# Designing a minibinder against a bacterial zinc ribbon domain-containing protein

The target was a zinc ribbon domain-containing protein from bacteria.

Target sequence: MMKTCAYCSEILDDSVMECPKCGRSMFIQTRTKAPSAGVSLKEDMALPKRTLSDLHLDILELLSEQRDFVNASQFIMSLPLENESQAQTAVMAIEEMVGAGLIEVKGRSKIRISPKGKETYDREKDLVGPE

Starting binder: SIEDRMLIRRMRRMLRILRRLLADPGKSDAEREYILYLMDFTQDLIEYVEQGKANSERHYKYIRFILDSFQMRIERLQN

Modelled complex:
């Protein structure tokens, strides 16, 4: 019954829709200032650390190639995942990125990369990843 | 196909539970938004299968893993 906030790593009850520590939505909700305050993984380490996984970056890259909103479920079904179990991880990654403001949502089911998402992808695509 | 029908039945069952949860006066506004999200996503998967787009074992596995994850989230919402 526990989940981890993708932005601040706080352990949360799965029923929590908004992280009480960083204020980010675990769902689609926008908190226009939370993404800027929640880039804690890029603090003052002085080392260029990538905060997004390969999967997150792949999703942002593929979304950036779309000219408009796409259906989230159809987008996930089209992903060339190495392991089919990653389909649920991809859903979670999209949810995390919506909460961080990297992906915009229309009508709960349509998604598009945001300007912040594009900036984040450009910054992180050349960094050394965690795996 | 038989797998299509089985998946659709599973998803319809999940939607019934979500509708019941949505009607629960004990749910917060944030929880209701999350329930609506799960319902919309699940309905989109039903349509994906009904349109014949799930035509490989890979697609069926994607769907099954997603539904397994959603089922755990639904169970947590029931508590």
């Amino acid at each position: 019954m526990m989940k981890t906030c993708a932005y601040c790593s706080e352990i949360l009850d799965d029923s929590v829709m908004e992280c009480p520590k960083c204020g980010r939505s675990m769902f689609i909700q926008t908190r226009t200032k939370a993404p800027s305050a929640g880039v804690s993984l890029k603090e003052d380490m002085a080392l260029p650390k990538r905060t997004l996984s390969d999967l997150h970056l792949d999703i942002l890259e593929l979304l950036s190639e779309q000219r408009d909103f796409v259906n989230a479920s159809q987008f996930i079904m089209s992903l060339p995942l190495e392991n089919e179990s990653q389909a649920q991880t991809a859903v979670m990654a999209i949810e995390e990125m919506v909460g961080a403001g990297l992906i915009e949502v229309k009508g709960r089911s349509k998604i598009r990369i945001s300007p912040k998402g594009k900036e984040t992808y450009d910054r992180e695509k050349d960094l050394v990843g965690p795996e | 196909s038989i797998e299509d029908r089985m998946l659709i039945r599973r998803m319809r069952r999940m939607l019934r539970i979500l509708r019941r949860l949505l009607a629960d006066p004990g749910k917060s506004d944030a929880e209701r938004e999350y329930i609506l999200y799960l319902m919309d996503f699940t309905q989109d998967l039903i349509e994906y299968v009904e349109q014949g787009k799930a035509n490989s074992e890979r697609h069926y596995k994607y769907i099954r893993f997603i539904l397994d994850s959603f089922q755990m989230r639904i169970e947590r919402l029931q508590n």

Nothing was measured in the lab: the structures were predicted, and each effect was judged by computation from the modelled interface.

## 1. Y62F and F65N

The first variant combined Y62F and F65N on binder helix 3, and ranked lower than the starting design. Y62 had nestled among target M77, L81, E84 and A87 and hydrogen-bonded to the backbone of L79 and L81, while binder F65 lay against target E84 and S85. The changes removed a hydroxyl and an aromatic ring, but the variant could not be placed reliably, and the cost of each stayed unclear.

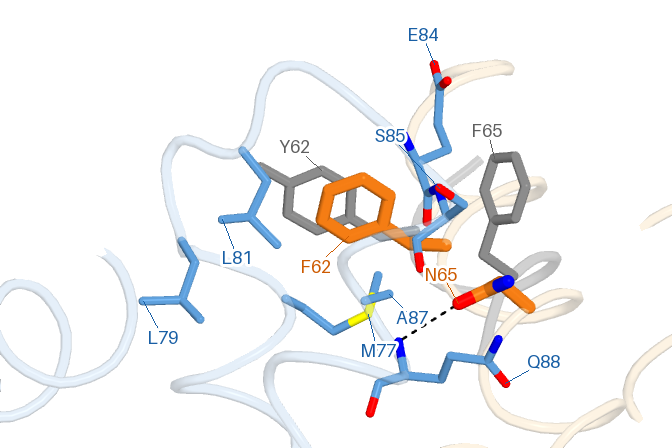
Y62F and F65N near target M77, L81, E84 and S85, with old side chains gray, new ones orange and target residues blue. Throughout, dashed lines are the polar contacts of just the one model drawn; the discussion ignores those that don't recur across predictions.

## 2. E33M and L45M

With E33M and L45M on helix 2, predicted binding was much weaker. Binder E33 had formed a salt bridge with target R108, and binder L45 had rested on target S73. Methionine cannot make that bridge, and it is longer and more flexible than leucine. No dependable binding mode emerged, and this pair alone could not separate the two effects.

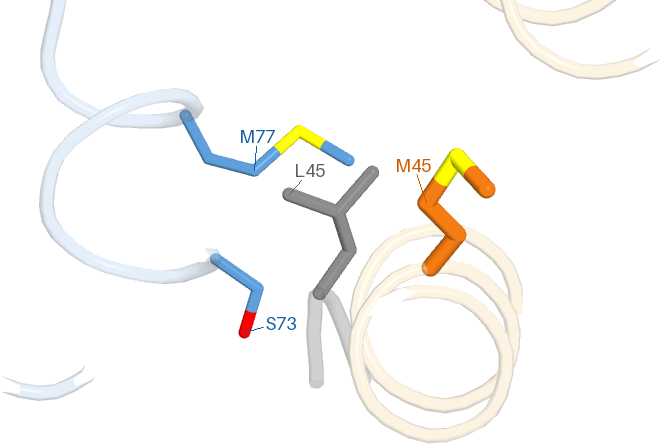
L45M beside target S73 and M77.

## 3. E33M

On its own, E33M was strongly disfavored by the calculation. The binder's position again became uncertain, so L45M was not needed for a large loss. The likely cause was removal of the negative charge that had paired with target R108.

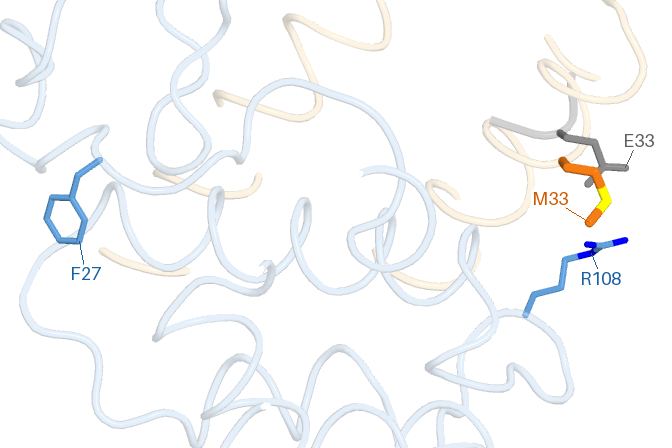
E33M with target F27 and R108.

## 4. Y48F and H59I

The variant carrying Y48F and H59I was expected to be a much weaker binder. Y48, on helix 2, had leaned on target Q74 and M77, and H59 had met the same methionine from helix 3. Both changes removed polar groups, which might seem suitable beside a methionine. The old contacts did not explain the loss, and there was no trustworthy new complex to inspect.

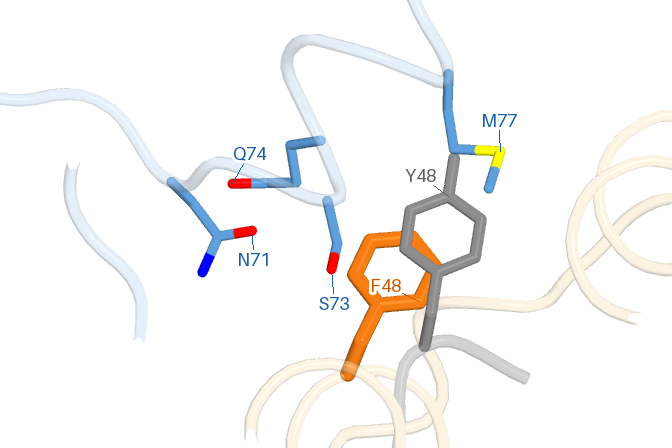
Y48F near target N71, S73, Q74 and M77.

## 5. D44M and K61N

Together, D44M and K61N were expected to reduce affinity sharply. D44, on helix 2, had hydrogen-bonded to target N71, while K61, on helix 3, lay against target E84. Replacing a small polar partner with a greasy side chain plausibly hurt, but the model found no convincing placement, and neither change was tested alone.

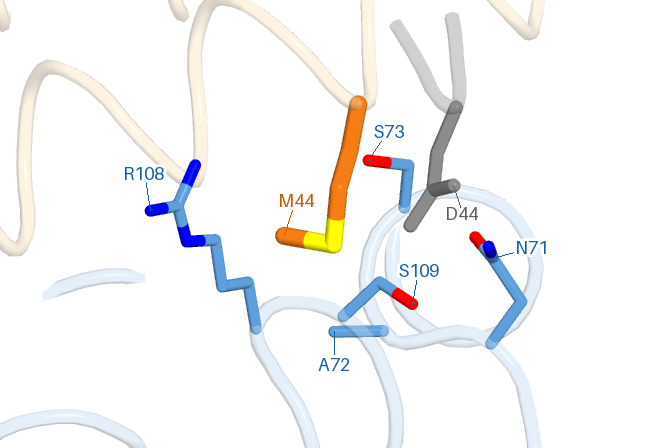
D44M among target N71, A72, S73, R108 and S109.

## 6. E31S and Y37K

Pairing E31S with Y37K, both on helix 2, ranked far lower, leaving the starting design as the incumbent. Binder E31 had made no consistent contact, whereas Y37 had both packed against and hydrogen-bonded to target E95. Lysine could in principle pair with that glutamate, yet no reliable complex was predicted. Loss of the broad aromatic side chain was the more likely culprit, though E31S could not be excluded.

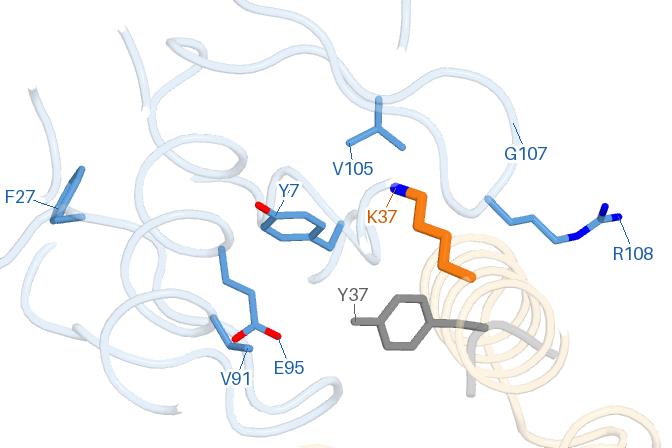
Y37K with target V91, E95, R108 and their neighbors.

## 7. D40E

The single change D40E, on helix 2, was expected to enhance affinity greatly. D40 had lain against target R108 and formed a salt bridge with it. E40 kept the bridge and also reached target S109, touching it and forming a hydrogen bond. The extra methylene apparently let the same charge engage both residues of this polar patch. This variant became the incumbent.

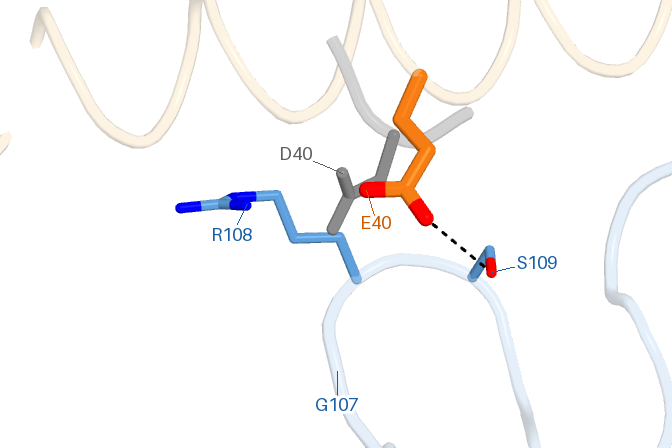
D40E beside target G107, R108 and S109.

## 8. F41W and K61G

Adding F41W and K61G made predicted binding stronger. F41, on helix 2, had contacted target S73 and I76, and the larger tryptophan kept both while extending to A72 and V91. On helix 3, glycine gave up most of the lysine's contact with target E84. Elsewhere, binder Y37 gained contact with target R108, binder D44 a hydrogen bond to target S109, and binder Y62 contact with target I76.

Fuller coverage of a largely hydrophobic patch was a plausible explanation, although the two changes were never separated. Both were carried forward with D40E in the new incumbent.

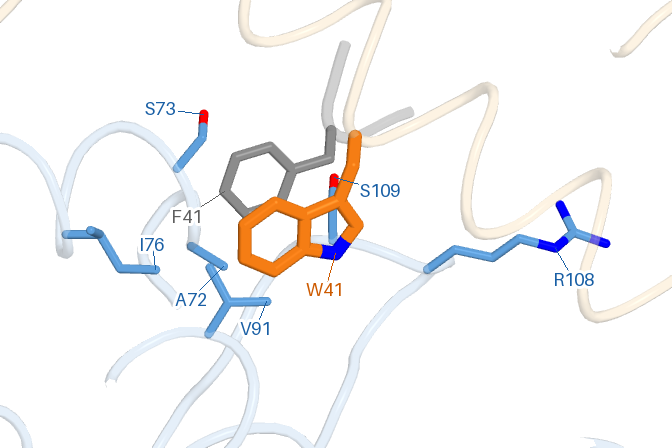
F41W among target A72, S73, I76 and V91.

## 9. G61R and F65S

The calculation strongly disfavored G61R with F65S. On helix 3, R61 gained packing and a salt bridge with target E84. Binder S65 hydrogen-bonded to target Q88, including its backbone, but the phenylalanine's packing against E84 and S85 was gone. The new polar contacts looked attractive and did not explain the result. Perhaps they repaid too little for the lost aromatic surface, since water competes for such bonds.

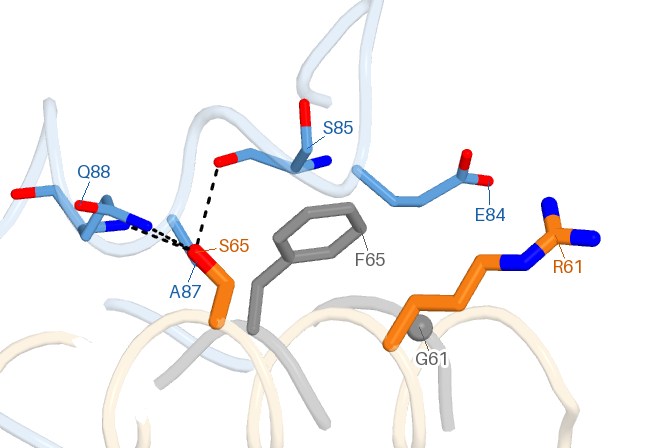
G61R and F65S facing target E84, S85, A87 and Q88.

## 10. L36Q

L36Q alone was expected to give a far weaker binder. The leucine, on helix 2, had lain against target R108, the arginine also held by binder E33 and E40. With glutamine there, the model could no longer dock the binder with confidence. This suggested that R108 needed a nonpolar surface to rest on as well as acidic partners.

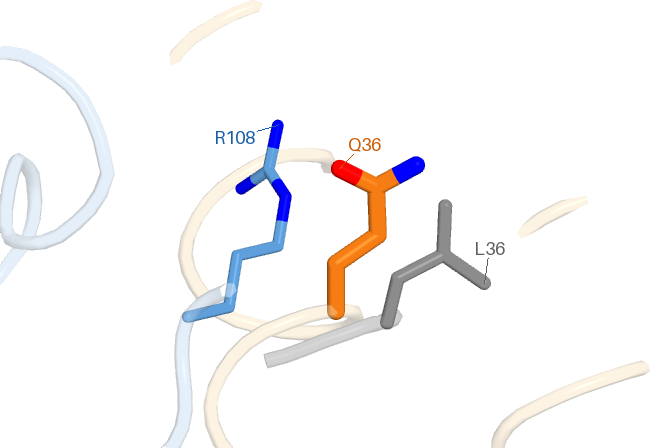
L36Q next to target R108.

## 11. A30W and Y62R

A variant with A30W and Y62R ranked lower than the incumbent. On helix 2, A30 had only grazed target M1, whereas W30 rested on target M17. Binder R62 kept most of the tyrosine's packing partners and hydrogen-bonded to the backbone of target I76, M77 and L79. However, the binder shifted, losing the salt bridge from its E40 to target R108 and a hydrogen bond from its R58 to the backbone of target L79. Those losses may have outweighed the local gains.

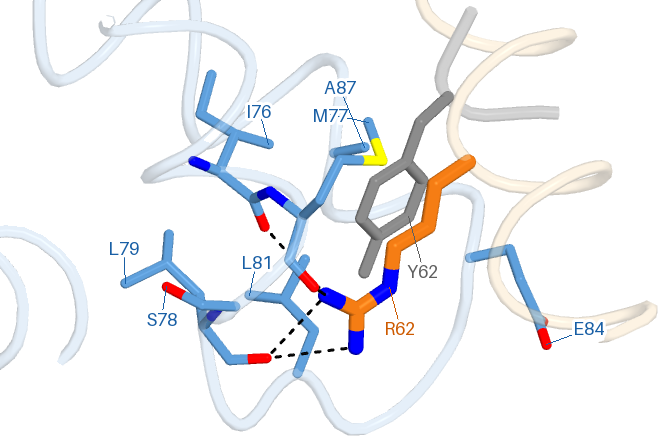
Y62R near target I76, M77, L79, L81 and E84.

## 12. E31K and Y62W

Predicted binding was much weaker with E31K and Y62W. In the incumbent, binder E31 touched target M2, and binder Y62 sat in a site lined by target I76, M77, L81, E84 and A87. Tryptophan may have been too bulky there, or the charge reversal may have been costly. Without a credible arrangement of the two chains, these possibilities could not be distinguished.

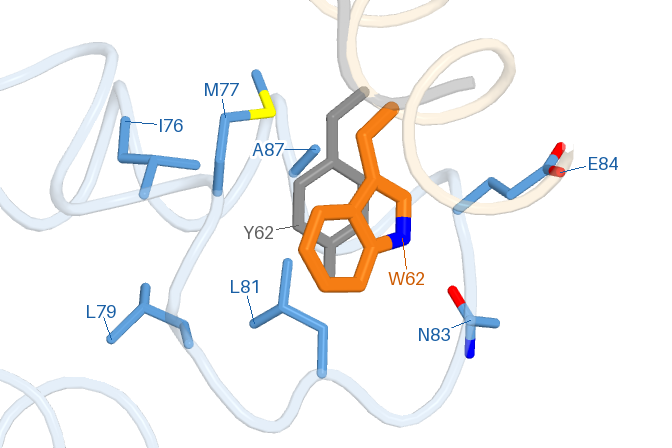
Y62W among target I76, M77, L81, E84 and A87.

## 13. Y62R

Tested by itself, Y62R was expected to reduce affinity. The arginine again bonded to the backbone of target I76, M77 and L79, and again the binder moved and its R58 lost the bond to target L79. A30W was therefore unnecessary for a shift. A long, charged side chain seemed to fit this site only at the price of displacing the binder.

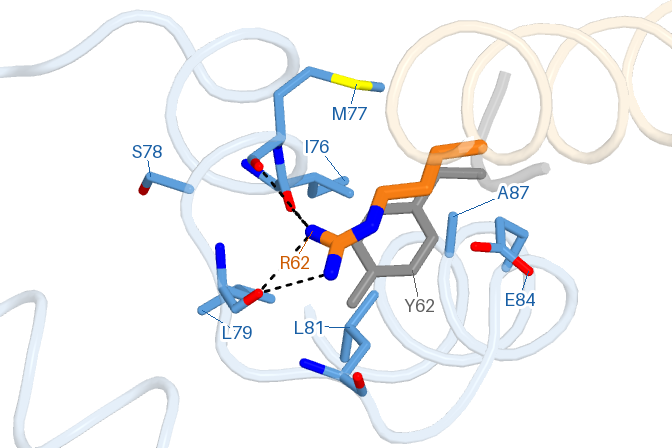
Y62R with target I76, M77, S78, L79 and L81.

## 14. L45T and F65V

L45T combined with F65V was disfavored by the calculation. Binder T45 replaced leucine's packing against target S73 with a hydrogen bond, while binder V65 still touched target E84 and S85 and added Q88. The binder nevertheless moved, and its E40 lost the salt bridge to target R108. The smaller side chains may have seated the helices less well, though neither could be blamed individually.

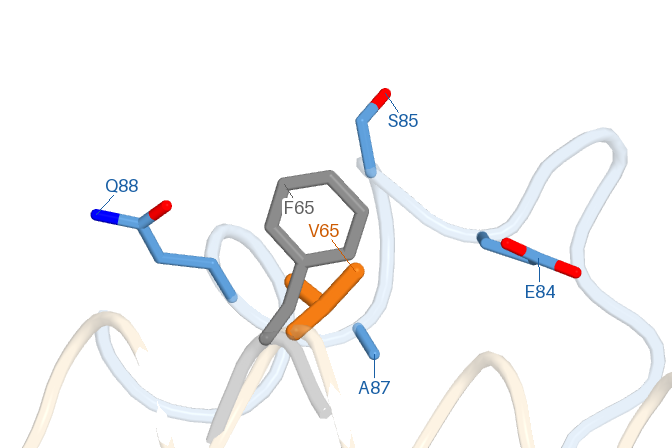
F65V beside target E84, S85, A87 and Q88.

## 15. E33D and Y62M

With E33D and Y62M, predicted binding was essentially unchanged, and the incumbent was kept. Binder D33 preserved the salt bridge to target R108, supporting the idea that charge mattered more than length there. Binder M62 packed against target M77, E84 and A87, but lacked the tyrosine's backbone hydrogen bonds and its packing with I76 and L81. Meanwhile, binder H59 gained contact with target M77, and binder E40 lost its bridge to R108. At least in this pairing, the tyrosine's hydrogen bonds appeared dispensable.

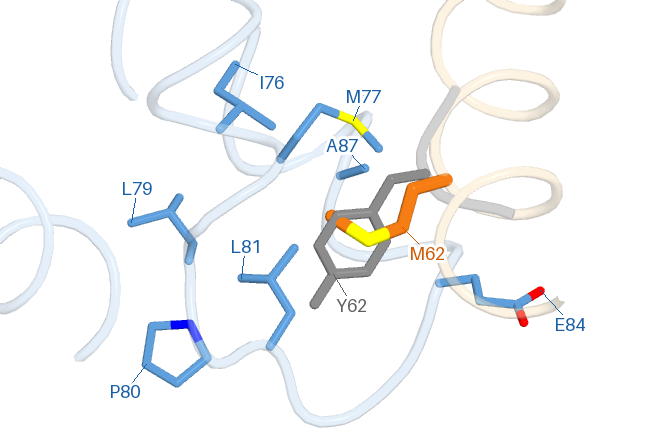
Y62M near target I76, M77, L81, E84 and A87.

## 16. Y62E and S69L

The helix 3 changes Y62E and S69L together ranked far lower than the incumbent. Binder Y62 had filled a largely nonpolar site beside target E84, and binder S69 had touched target Q88. Glutamate would be costly to bury and could repel E84, while leucine might crowd Q88. Both explanations remained conjecture, because the variant's placement was unresolved.

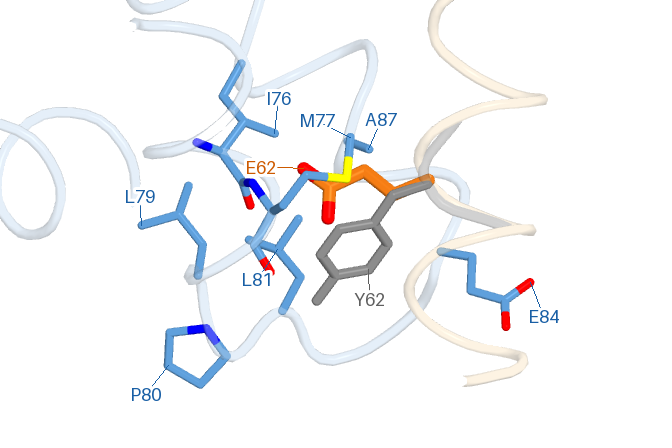
Y62E, with the variant laid onto the incumbent's pose, near target M77, L81, E84 and A87.

## The final design and what the predictions favored

The best design was variant 8, carrying D40E, F41W and K61G. It ranked far higher than the start, and its interface was predicted with confidence.

Final binder: SIEDRMLIRRMRRMLRILRRLLADPGKSDAEREYILYLMEWTQDLIEYVEQGKANSERHYGYIRFILDSFQMRIERLQN

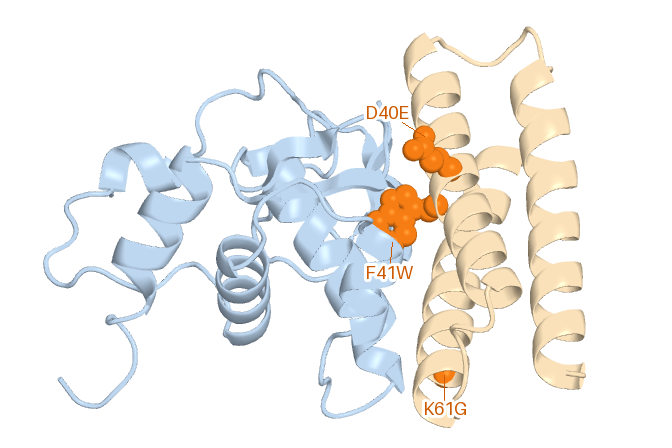
The whole final complex, with the target pale blue, the binder pale orange and side chains that differ from the start as orange spheres.

On binder helix 2, the predictions favored surrounding target R108 with both charge and nonpolar surface: an acid at 33, leucine at 36, and a glutamate at 40 long enough to reach target S109. The best design also had tryptophan at 41 across target A72, S73, I76 and V91. It retained binder Y37 against target E95, D44 against target N71 and S109, and Y48 against target Q74 and M77, although these four positions were only changed alongside others.

On helix 3, the predictions favored an uncharged side chain that packed well at 62, either tyrosine or, alongside E33D, methionine. Phenylalanine appeared worth keeping at 65, since every paired change that replaced it ranked lower, whereas position 61 seemed to need no side chain.

The clearest changes to avoid were removing the charge at 33, making 36 polar and placing arginine at 62. Tryptophan or glutamate at 62 was suspect on paired evidence alone. New hydrogen bonds or salt bridges did not improve predicted binding in variants that also gave up aromatic packing or shifted the binder.